# Fitting a nanobody to a GIY-YIG domain protein

The surface covered by this nanobody lies on a GIY-YIG domain-containing protein from a Marinimicrobia bacterium. It comprises the target's final β-strand, parts of neighbouring strands and loops, and the face of a helix. The nanobody reaches it mainly through two binding loops, CDR2 and CDR3.

Target sequence: MNSWFVYLLVTEEGQTYVGATVDPDRRLRQHNGLIVGGARATAARVGQGLVWRRMCYVSGFPDNHAALQFEWRWKSLSRKKDLQGLDPVSRRMEALQQLLALDRPTSRAEPYSSYEGEGPVVHWE

Starting nanobody: EVQLVESGGGVVQPGGSLRLSCAASGFTISEYMMYWYRQAAGIERELIASISIGGLTNYVDSVKGRFTISRDNSENTMYLQMNSLRAEDTGLYYCAALPKRLRAGTPPEGFYYWGQGTLVTVSS

Backbone model:
Amino acid sequence: MNSWFVYLLVTEEGQTYVGATVDPDRRLRQHNGLIVGGARATAARVGQGLVWRRMCYVSGFPDNHAALQFEWRWKSLSRKKDLQGLDPVSRRMEALQQLLALDRPTSRAEPYSSYEGEGPVVHWE
Amino acid sequence: EVQLVESGGGVVQPGGSLRLSCAASGFTISEYMMYWYRQAAGIERELIASISIGGLTNYVDSVKGRFTISRDNSENTMYLQMNSLRAEDTGLYYCAALPKRLRAGTPPEGFYYWGQGTLVTVSS
């Protein structure tokens, strides 16, 4: 069984990217153009000479569906009007704090307390 | 016992400089996300700068180019160098540390270790 992770990437200029993967290290290499399979948005910054670094990853999801719900909600909270006055990195961090304080990522999701183990755990780097 | 103590605040004229210090005890700052926040009267506390465990720095637009966050692991102390200070920089400045691992279900205010703050006043 593959474990799923949700991650936050940043550049030195403050651009951000949130994604989900079973292999955060390989995914980072993809985003940096070191191997095929990155994203259009992250490739654009690599073309400008920027390097993506992982700021954190989140573990503890029971399956890909739970990870994708968490990823979606993180992106959704990042876009809320009360955060739009913040720079992109601050938006992602504030949104993540709000998301971790909920009992579940979306109204249709299983609560974090129903996950086996600790539930979602953020690992800052 | 975890403790963060800010110092270096004071009164300064516009265009001036101050260096804030955040001395940590009870943990090693090199293993934590470290932050500076500020709070102006009547306003919510706002993040202004951060330094990651890996040394990546981030600044909000209003201070970018004027403020520099750094840390000295040998002194277990984080700094904020503030240059070209403006009246809107007036406020109470807090340092904060975020544990390397955070579990879901923790209220947002419970994620951080906080200092007591040091006051910065920029007045003509």
């Amino acid at each position: 069984m593959n474990s799923w992770f949700v991650y936050l990437l940043v550049t030195e200029e403050g651009q951000t990217y949130v994604g989900a993967t079973v292999d955060p290290d390989r995914r980072l290499r993809q985003h940096n153009g070191l191997i095929v399979g990155g994203a259009r948005a992250t490739a654009a910054r690599v073309g400008q000479g920027l390097v993506w670094r992982r700021m954190c990853y989140v573990s503890g999801f029971p399956d890909n569906h739970a990870a994708l719900q968490f990823e979606w909600r993180w992106k959704s909270l990042s876009r809320k009007k009360d955060l739009q006055g913040l720079d992109p990195v601050s938006r992602r961090m504030e949104a993540l704090q709000q998301l971790l304080a909920l009992d579940r990522p979306t109204s249709r999701a299983e609560p974090y307390s129903s996950y086996e183990g600790e539930g979602p755990v953020v690992h800052w780097e | 016992e975890v403790q963060l103590v800010e110092s270096g605040g004071g009164v300064v004229q516009p265009g001036g400089s101050l260096r804030l210090s955040c001395a940590a005890s009870g943990f090693t700052i090199s293993e934590y996300m470290m932050y500076w926040y500020r709070q102006a009267a009547g306003i919510e506390r706002e993040l202004i700068a951060s330094i990651s465990i890996g040394g990546l720095t981030n600044y909000v637009d209003s201070v970018k180019g004027r403020f520099t966050i750094s840390r000295d692991n040998s002194e277990n102390t984080m700094y904020l160098q503030m240059n070209s200070l403006r009246a809107e920089d007036t406020g109470l400045y807090y340092c904060a540390a975020l544990p390397k691992r955070l579990r879901a279900g923790t209220p947002p205010e419970g994620f951080y270790y906080w200092g007591q703050g040091t006051l910065v006043t920029v007045s003509s």

All structures and changes in binding described here are predictions, not measurements. Numbering is sequential along each chain and follows no antibody scheme. Residues belong to the binder unless marked as the target's. Each variant is built on and compared with the current lead, initially the starting nanobody.

## 1. Position 103

If valine is introduced in place of Arg103, predicted binding stays about the same. This CDR3 arginine rests against target Glu118. Valine keeps that contact and adds target Val121, which suggests that a positive charge is dispensable here. The mutation is not kept.

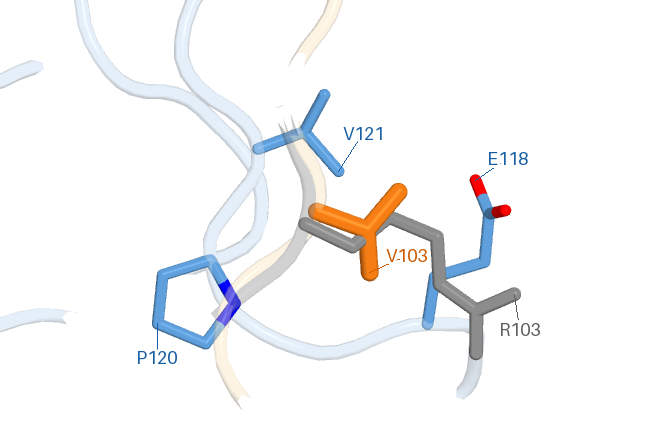
Valine (orange) replaces Arg103 (gray), with target Glu118, Pro120 and Val121 in blue. Throughout, dashed lines are the polar contacts of just the one model drawn; the text goes by what most predictions agree on, which may be fewer bonds.

## 2. Position 103

As long as threonine stands in place of Arg103, the binder is expected to underperform the current lead. Threonine meets target Glu118 and Val121 just as valine does. The two have similar shapes, but threonine exchanges a methyl group for a hydroxyl, which may be costly to shield from water. Arg103 stays.

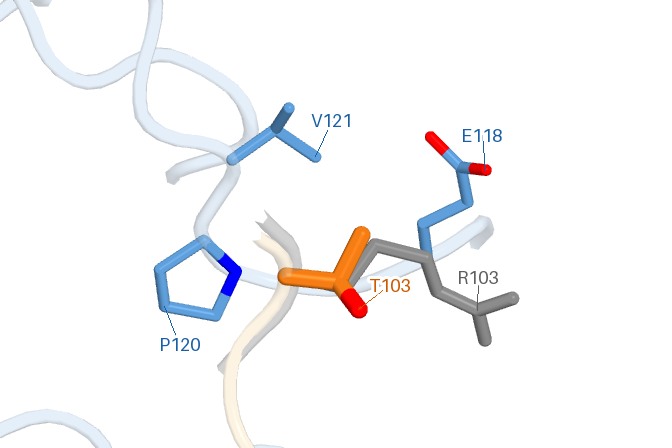
Threonine replaces Arg103 beside target Glu118, Pro120 and Val121.

## 3. Positions 99 and 100

Once leucine is in place of Pro99 and methionine in place of Lys100, the binder is predicted to bind far more loosely. In the current lead's CDR3, Pro99 only grazes target Trp124, while Lys100 makes a backbone-to-backbone hydrogen bond with it. The variant cannot be placed reliably on the target. A change in loop shape is plausible, but neither mutation can be singled out, and both are dropped.

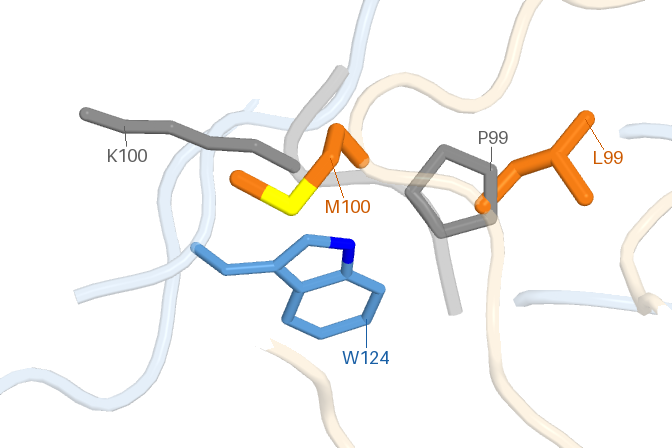
Leucine and methionine replace Pro99 and Lys100, shown with target Trp124.

## 4. Position 102

If isoleucine is introduced in place of Leu102, the predicted verdict is an improvement. Both residues hydrogen-bond through the CDR3 backbone to that of target Val122, but isoleucine gives up leucine's packing against target Trp124. The contacts therefore do not explain the gain. Isoleucine branches at its β-carbon and favors an extended backbone, so it may steady the pairing with the target strand. This variant becomes the current lead.

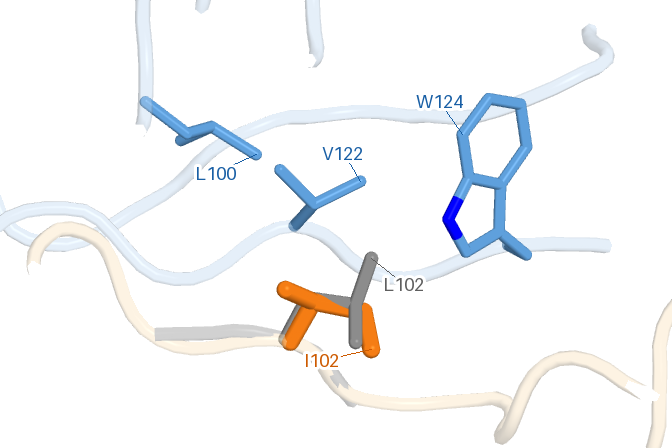
Isoleucine replaces Leu102 near target Leu100, Val122 and Trp124.

## 5. Positions 58 and 112

As long as it carries alanine in place of Asn58 and leucine in place of Tyr112, the binder is expected to fall far short of the current lead. Asn58 in CDR2 hydrogen-bonds to target Asp87 and touches target Val89, while Tyr112 in CDR3 hydrogen-bonds to and lies against target Gln97. Neither new side chain can make such bonds, and no dependable bound arrangement emerges. Either loss could be responsible, and neither mutation is kept.

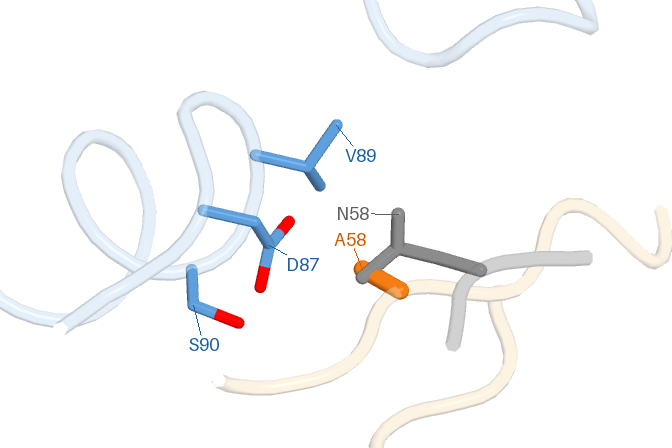
Alanine replaces Asn58, shown with target Asp87, Val89 and Ser90.

## 6. Positions 53 and 56

Once CDR2 has tyrosine in place of Ile53 and threonine in place of Leu56, modelled binding is weaker. Ile53 lies against target Trp124 and Glu125, whereas tyrosine engages only the latter. Leu56 covers target Val10 and Arg53, but threonine finds no lasting partner. Met33 also leaves target Trp124, and Gly54 and Asn58 lose hydrogen bonds. New packing by Leu98 and Ile102 apparently fails to compensate. The mutations' effects cannot be separated, and both are set aside.

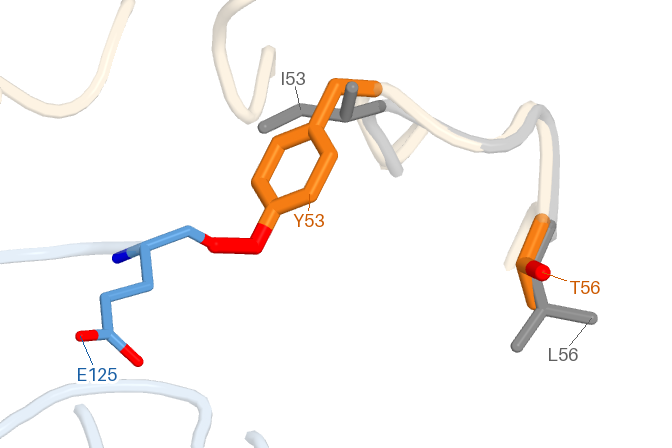
Tyrosine and threonine replace Ile53 and Leu56, shown with target Glu125 and the old binder overlaid on the new pose.

## 7. Position 54

If tyrosine is introduced in place of Gly54, the prediction is a severe impairment. This CDR2 glycine hydrogen-bonds through its backbone to target Arg53, and tyrosine substitutes a packing contact. Despite gains at Asn58 and Leu98, Met33 and Ile53 part from target Trp124, and Tyr35 from target Met93. The ring probably pushes the binder out of its seat. Glycine is retained.

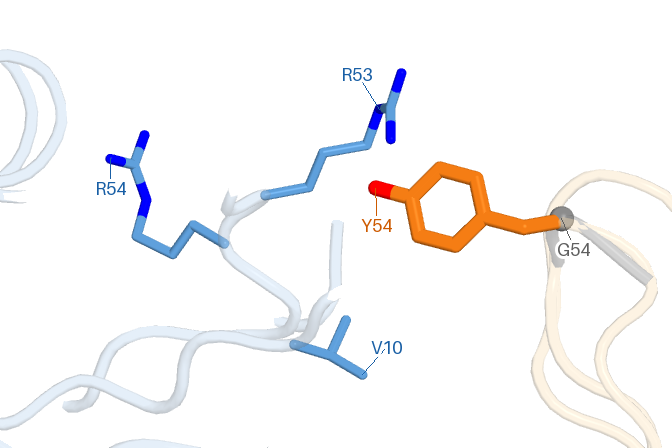
Tyrosine replaces Gly54 near target Val10, Arg53 and Arg54, with the old binder overlaid on the new pose.

## 8. Position 56

As long as tyrosine stands in place of Leu56, the binder is predicted to outbind the current lead. Tyrosine preserves leucine's contacts with target Val10 and Arg53, extends to target Thr11, Met55 and Val89, and hydrogen-bonds to the backbone of that threonine. Ser52 also settles against target Met55. A broad ring with a polar tip seems well suited to this largely nonpolar patch with an available backbone partner. The new current lead carries Tyr56 and Ile102.

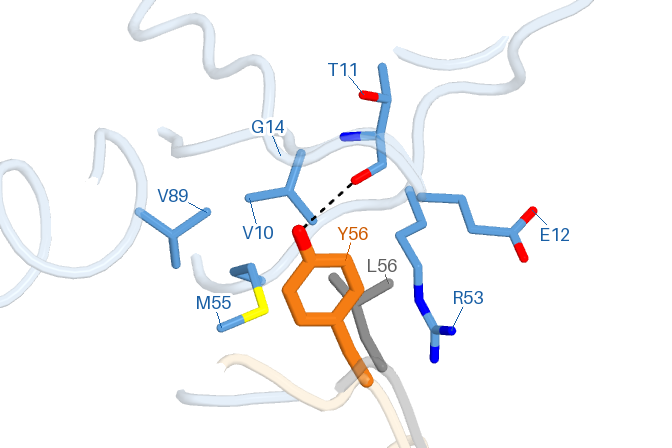
Tyrosine replaces Leu56 among target Val10, Thr11, Arg53, Met55 and Val89.

## 9. Position 53

Once leucine is adopted in place of Ile53, the binder is expected to bind much as before. Both isomers lie against target Trp124 and Glu125, so either seems to fill the space. The variant gains a backbone hydrogen bond to target Glu125 and loses the contact between Ser52 and target Met55. Ile53 remains.

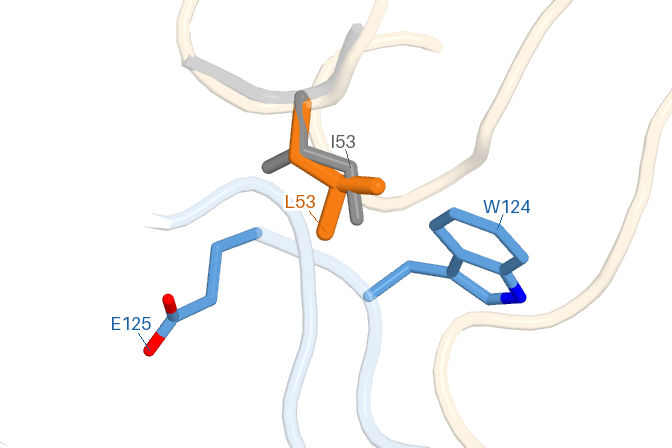
Leucine replaces Ile53 beside target Trp124 and Glu125.

## 10. Position 56

If arginine is introduced in place of Tyr56, computed binding suffers greatly. Tyrosine's broad packing and hydrogen bond give way to glancing contact with target Val10, Thr11 and Glu12, and Met33 and Ile53 lose target Trp124. A flexible, charged chain is probably a poor cover for this patch, especially near target Arg53. Tyr56 stays.

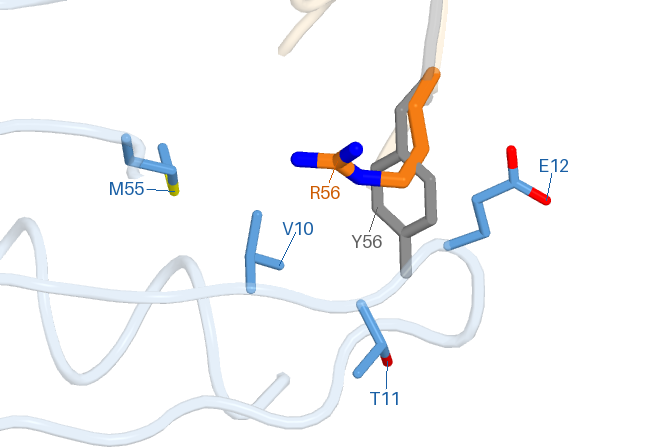
Arginine replaces Tyr56 near target Val10, Thr11, Glu12 and Met55, with the old binder overlaid on the new pose.

## 11. Positions 98 and 101

As long as methionine stands in place of both Leu98 and Arg101, the binder is predicted to trail far behind the current lead. Met98 touches target Trp124 as leucine does. Met101 lies against target Val121 and His123 but cannot reproduce arginine's salt bridge to target Glu118. Ser52 and Tyr56 also lose some packing. The missing charge pair is a likely cause, although neither CDR3 mutation is tested alone. Both are discarded.

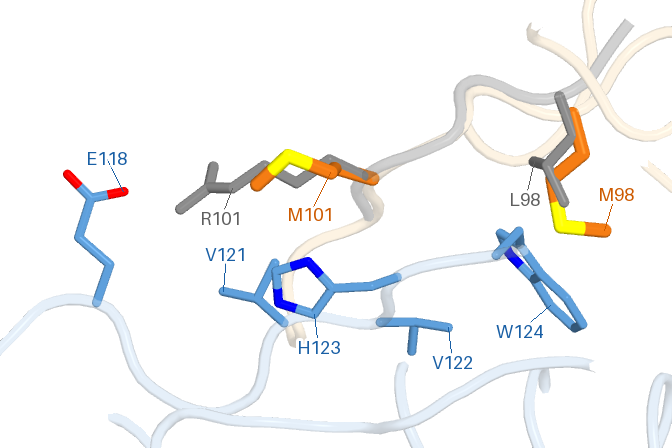
Methionines replace Leu98 and Arg101 alongside target Glu118 and Val121 through Trp124.

## 12. Positions 99 and 111

Once CDR3 has tyrosine in place of Pro99 and asparagine in place of Phe111, the binder is predicted to bind more tightly. Tyr99, like proline, only brushes target Trp124. Phe111 rests on target Leu100, whereas asparagine makes no persistent contact. Pro108 gains packing against target Gln97, and Ser52 loses target Met55. These shifts offer no clear explanation, and neither mutation can take the credit alone. Both join the current lead.

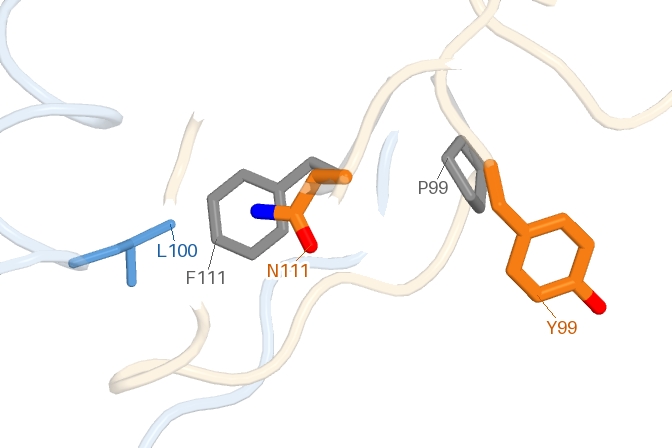
Tyrosine and asparagine replace Pro99 and Phe111, shown with target Leu100.

## 13. Position 103

If asparagine is introduced in place of Arg103, the computed verdict is a large loss of binding. In the current lead, arginine lies along target Glu118 and hydrogen-bonds to its backbone. Asparagine merely skims target Glu118, Pro120 and Val121, while Ser52 loses a hydrogen bond to target Glu125 and Arg101 leaves target His123. Read alongside valine and threonine, this suggests that short polar side chains suit the site poorly. Arginine is kept.

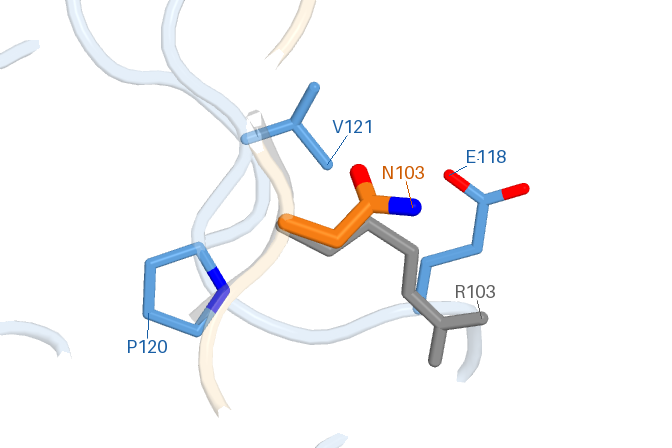
Asparagine replaces Arg103 beside target Glu118, Pro120 and Val121.

## 14. Position 54

As long as tryptophan stands in place of Gly54, the binder is expected to fare far worse than the current lead. The ring spreads over target Val10, Arg53, Arg54 and Met55, but glycine's backbone hydrogen bond disappears, as does that from Ser52 to target Glu125. Met33 and Ile53 again lose target Trp124. As with tyrosine here, added bulk seems to buy local contact at the expense of the surrounding fit. Gly54 stays.

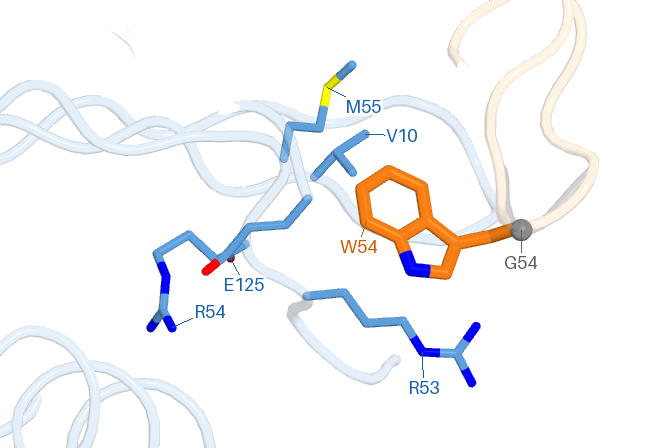
Tryptophan replaces Gly54 near target Val10, Arg53, Arg54 and Met55, with the old binder overlaid on the new pose.

## 15. Positions 54 and 103

Once tyrosine is in place of Gly54 and lysine in place of Arg103, predicted binding is far looser. Modelling yields no trustworthy complex, so the fate of the hydrogen bonds to target Arg53 and Glu118 is unknown. Tyr54 alone is highly unfavorable in variant 7 and could account for the result, leaving lysine's effect unresolved. Neither is kept.

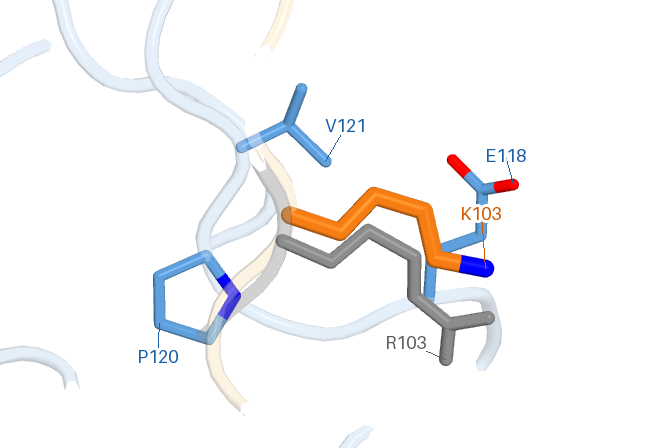
Lysine replaces Arg103, shown with target Glu118, Pro120 and Val121.

## What the target wants from a binder

The best design is variant 12, which carries Tyr56, Tyr99, Ile102 and Asn111 and is predicted to bind far better than the starting nanobody.

Final sequence: EVQLVESGGGVVQPGGSLRLSCAASGFTISEYMMYWYRQAAGIERELIASISIGGYTNYVDSVKGRFTISRDNSENTMYLQMNSLRAEDTGLYYCAALYKRIRAGTPPEGNYYWGQGTLVTVSS

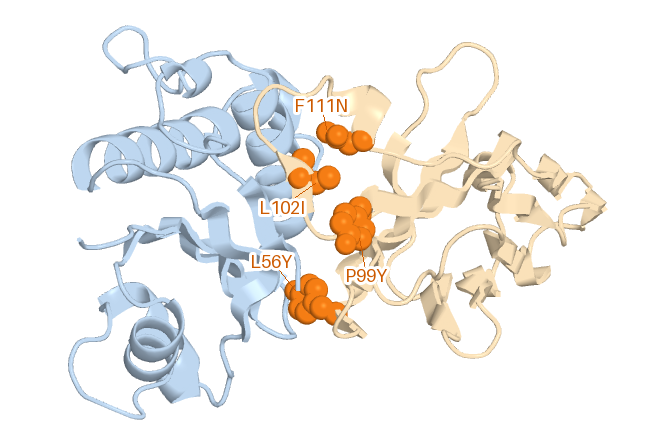
The final complex shows the target in pale blue and the binder in pale orange, with side chains that differ from the start as orange spheres.

The predictions favor a CDR3 whose backbone pairs with the target's final strand and the adjoining loop through positions 100, 102 and 104, with isoleucine preferred to leucine at 102. Position 103 accepts arginine or valine. In CDR2, they favor isoleucine or leucine at 53 against target Trp124, glycine at 54, and tyrosine at 56 for both packing and hydrogen bonding.

Paired mutations give less certain support for keeping Arg101 opposite target Glu118, Asn58 opposite target Asp87 and Tyr112 opposite target Gln97. Tyr99 and Asn111 are favored together but untested apart.

The predictions argue against large rings at 54, arginine at 56 and short polar residues at 103. They also counsel caution with any mutation that pulls Met33 and Ile53 away from target Trp124, even if it adds contact elsewhere.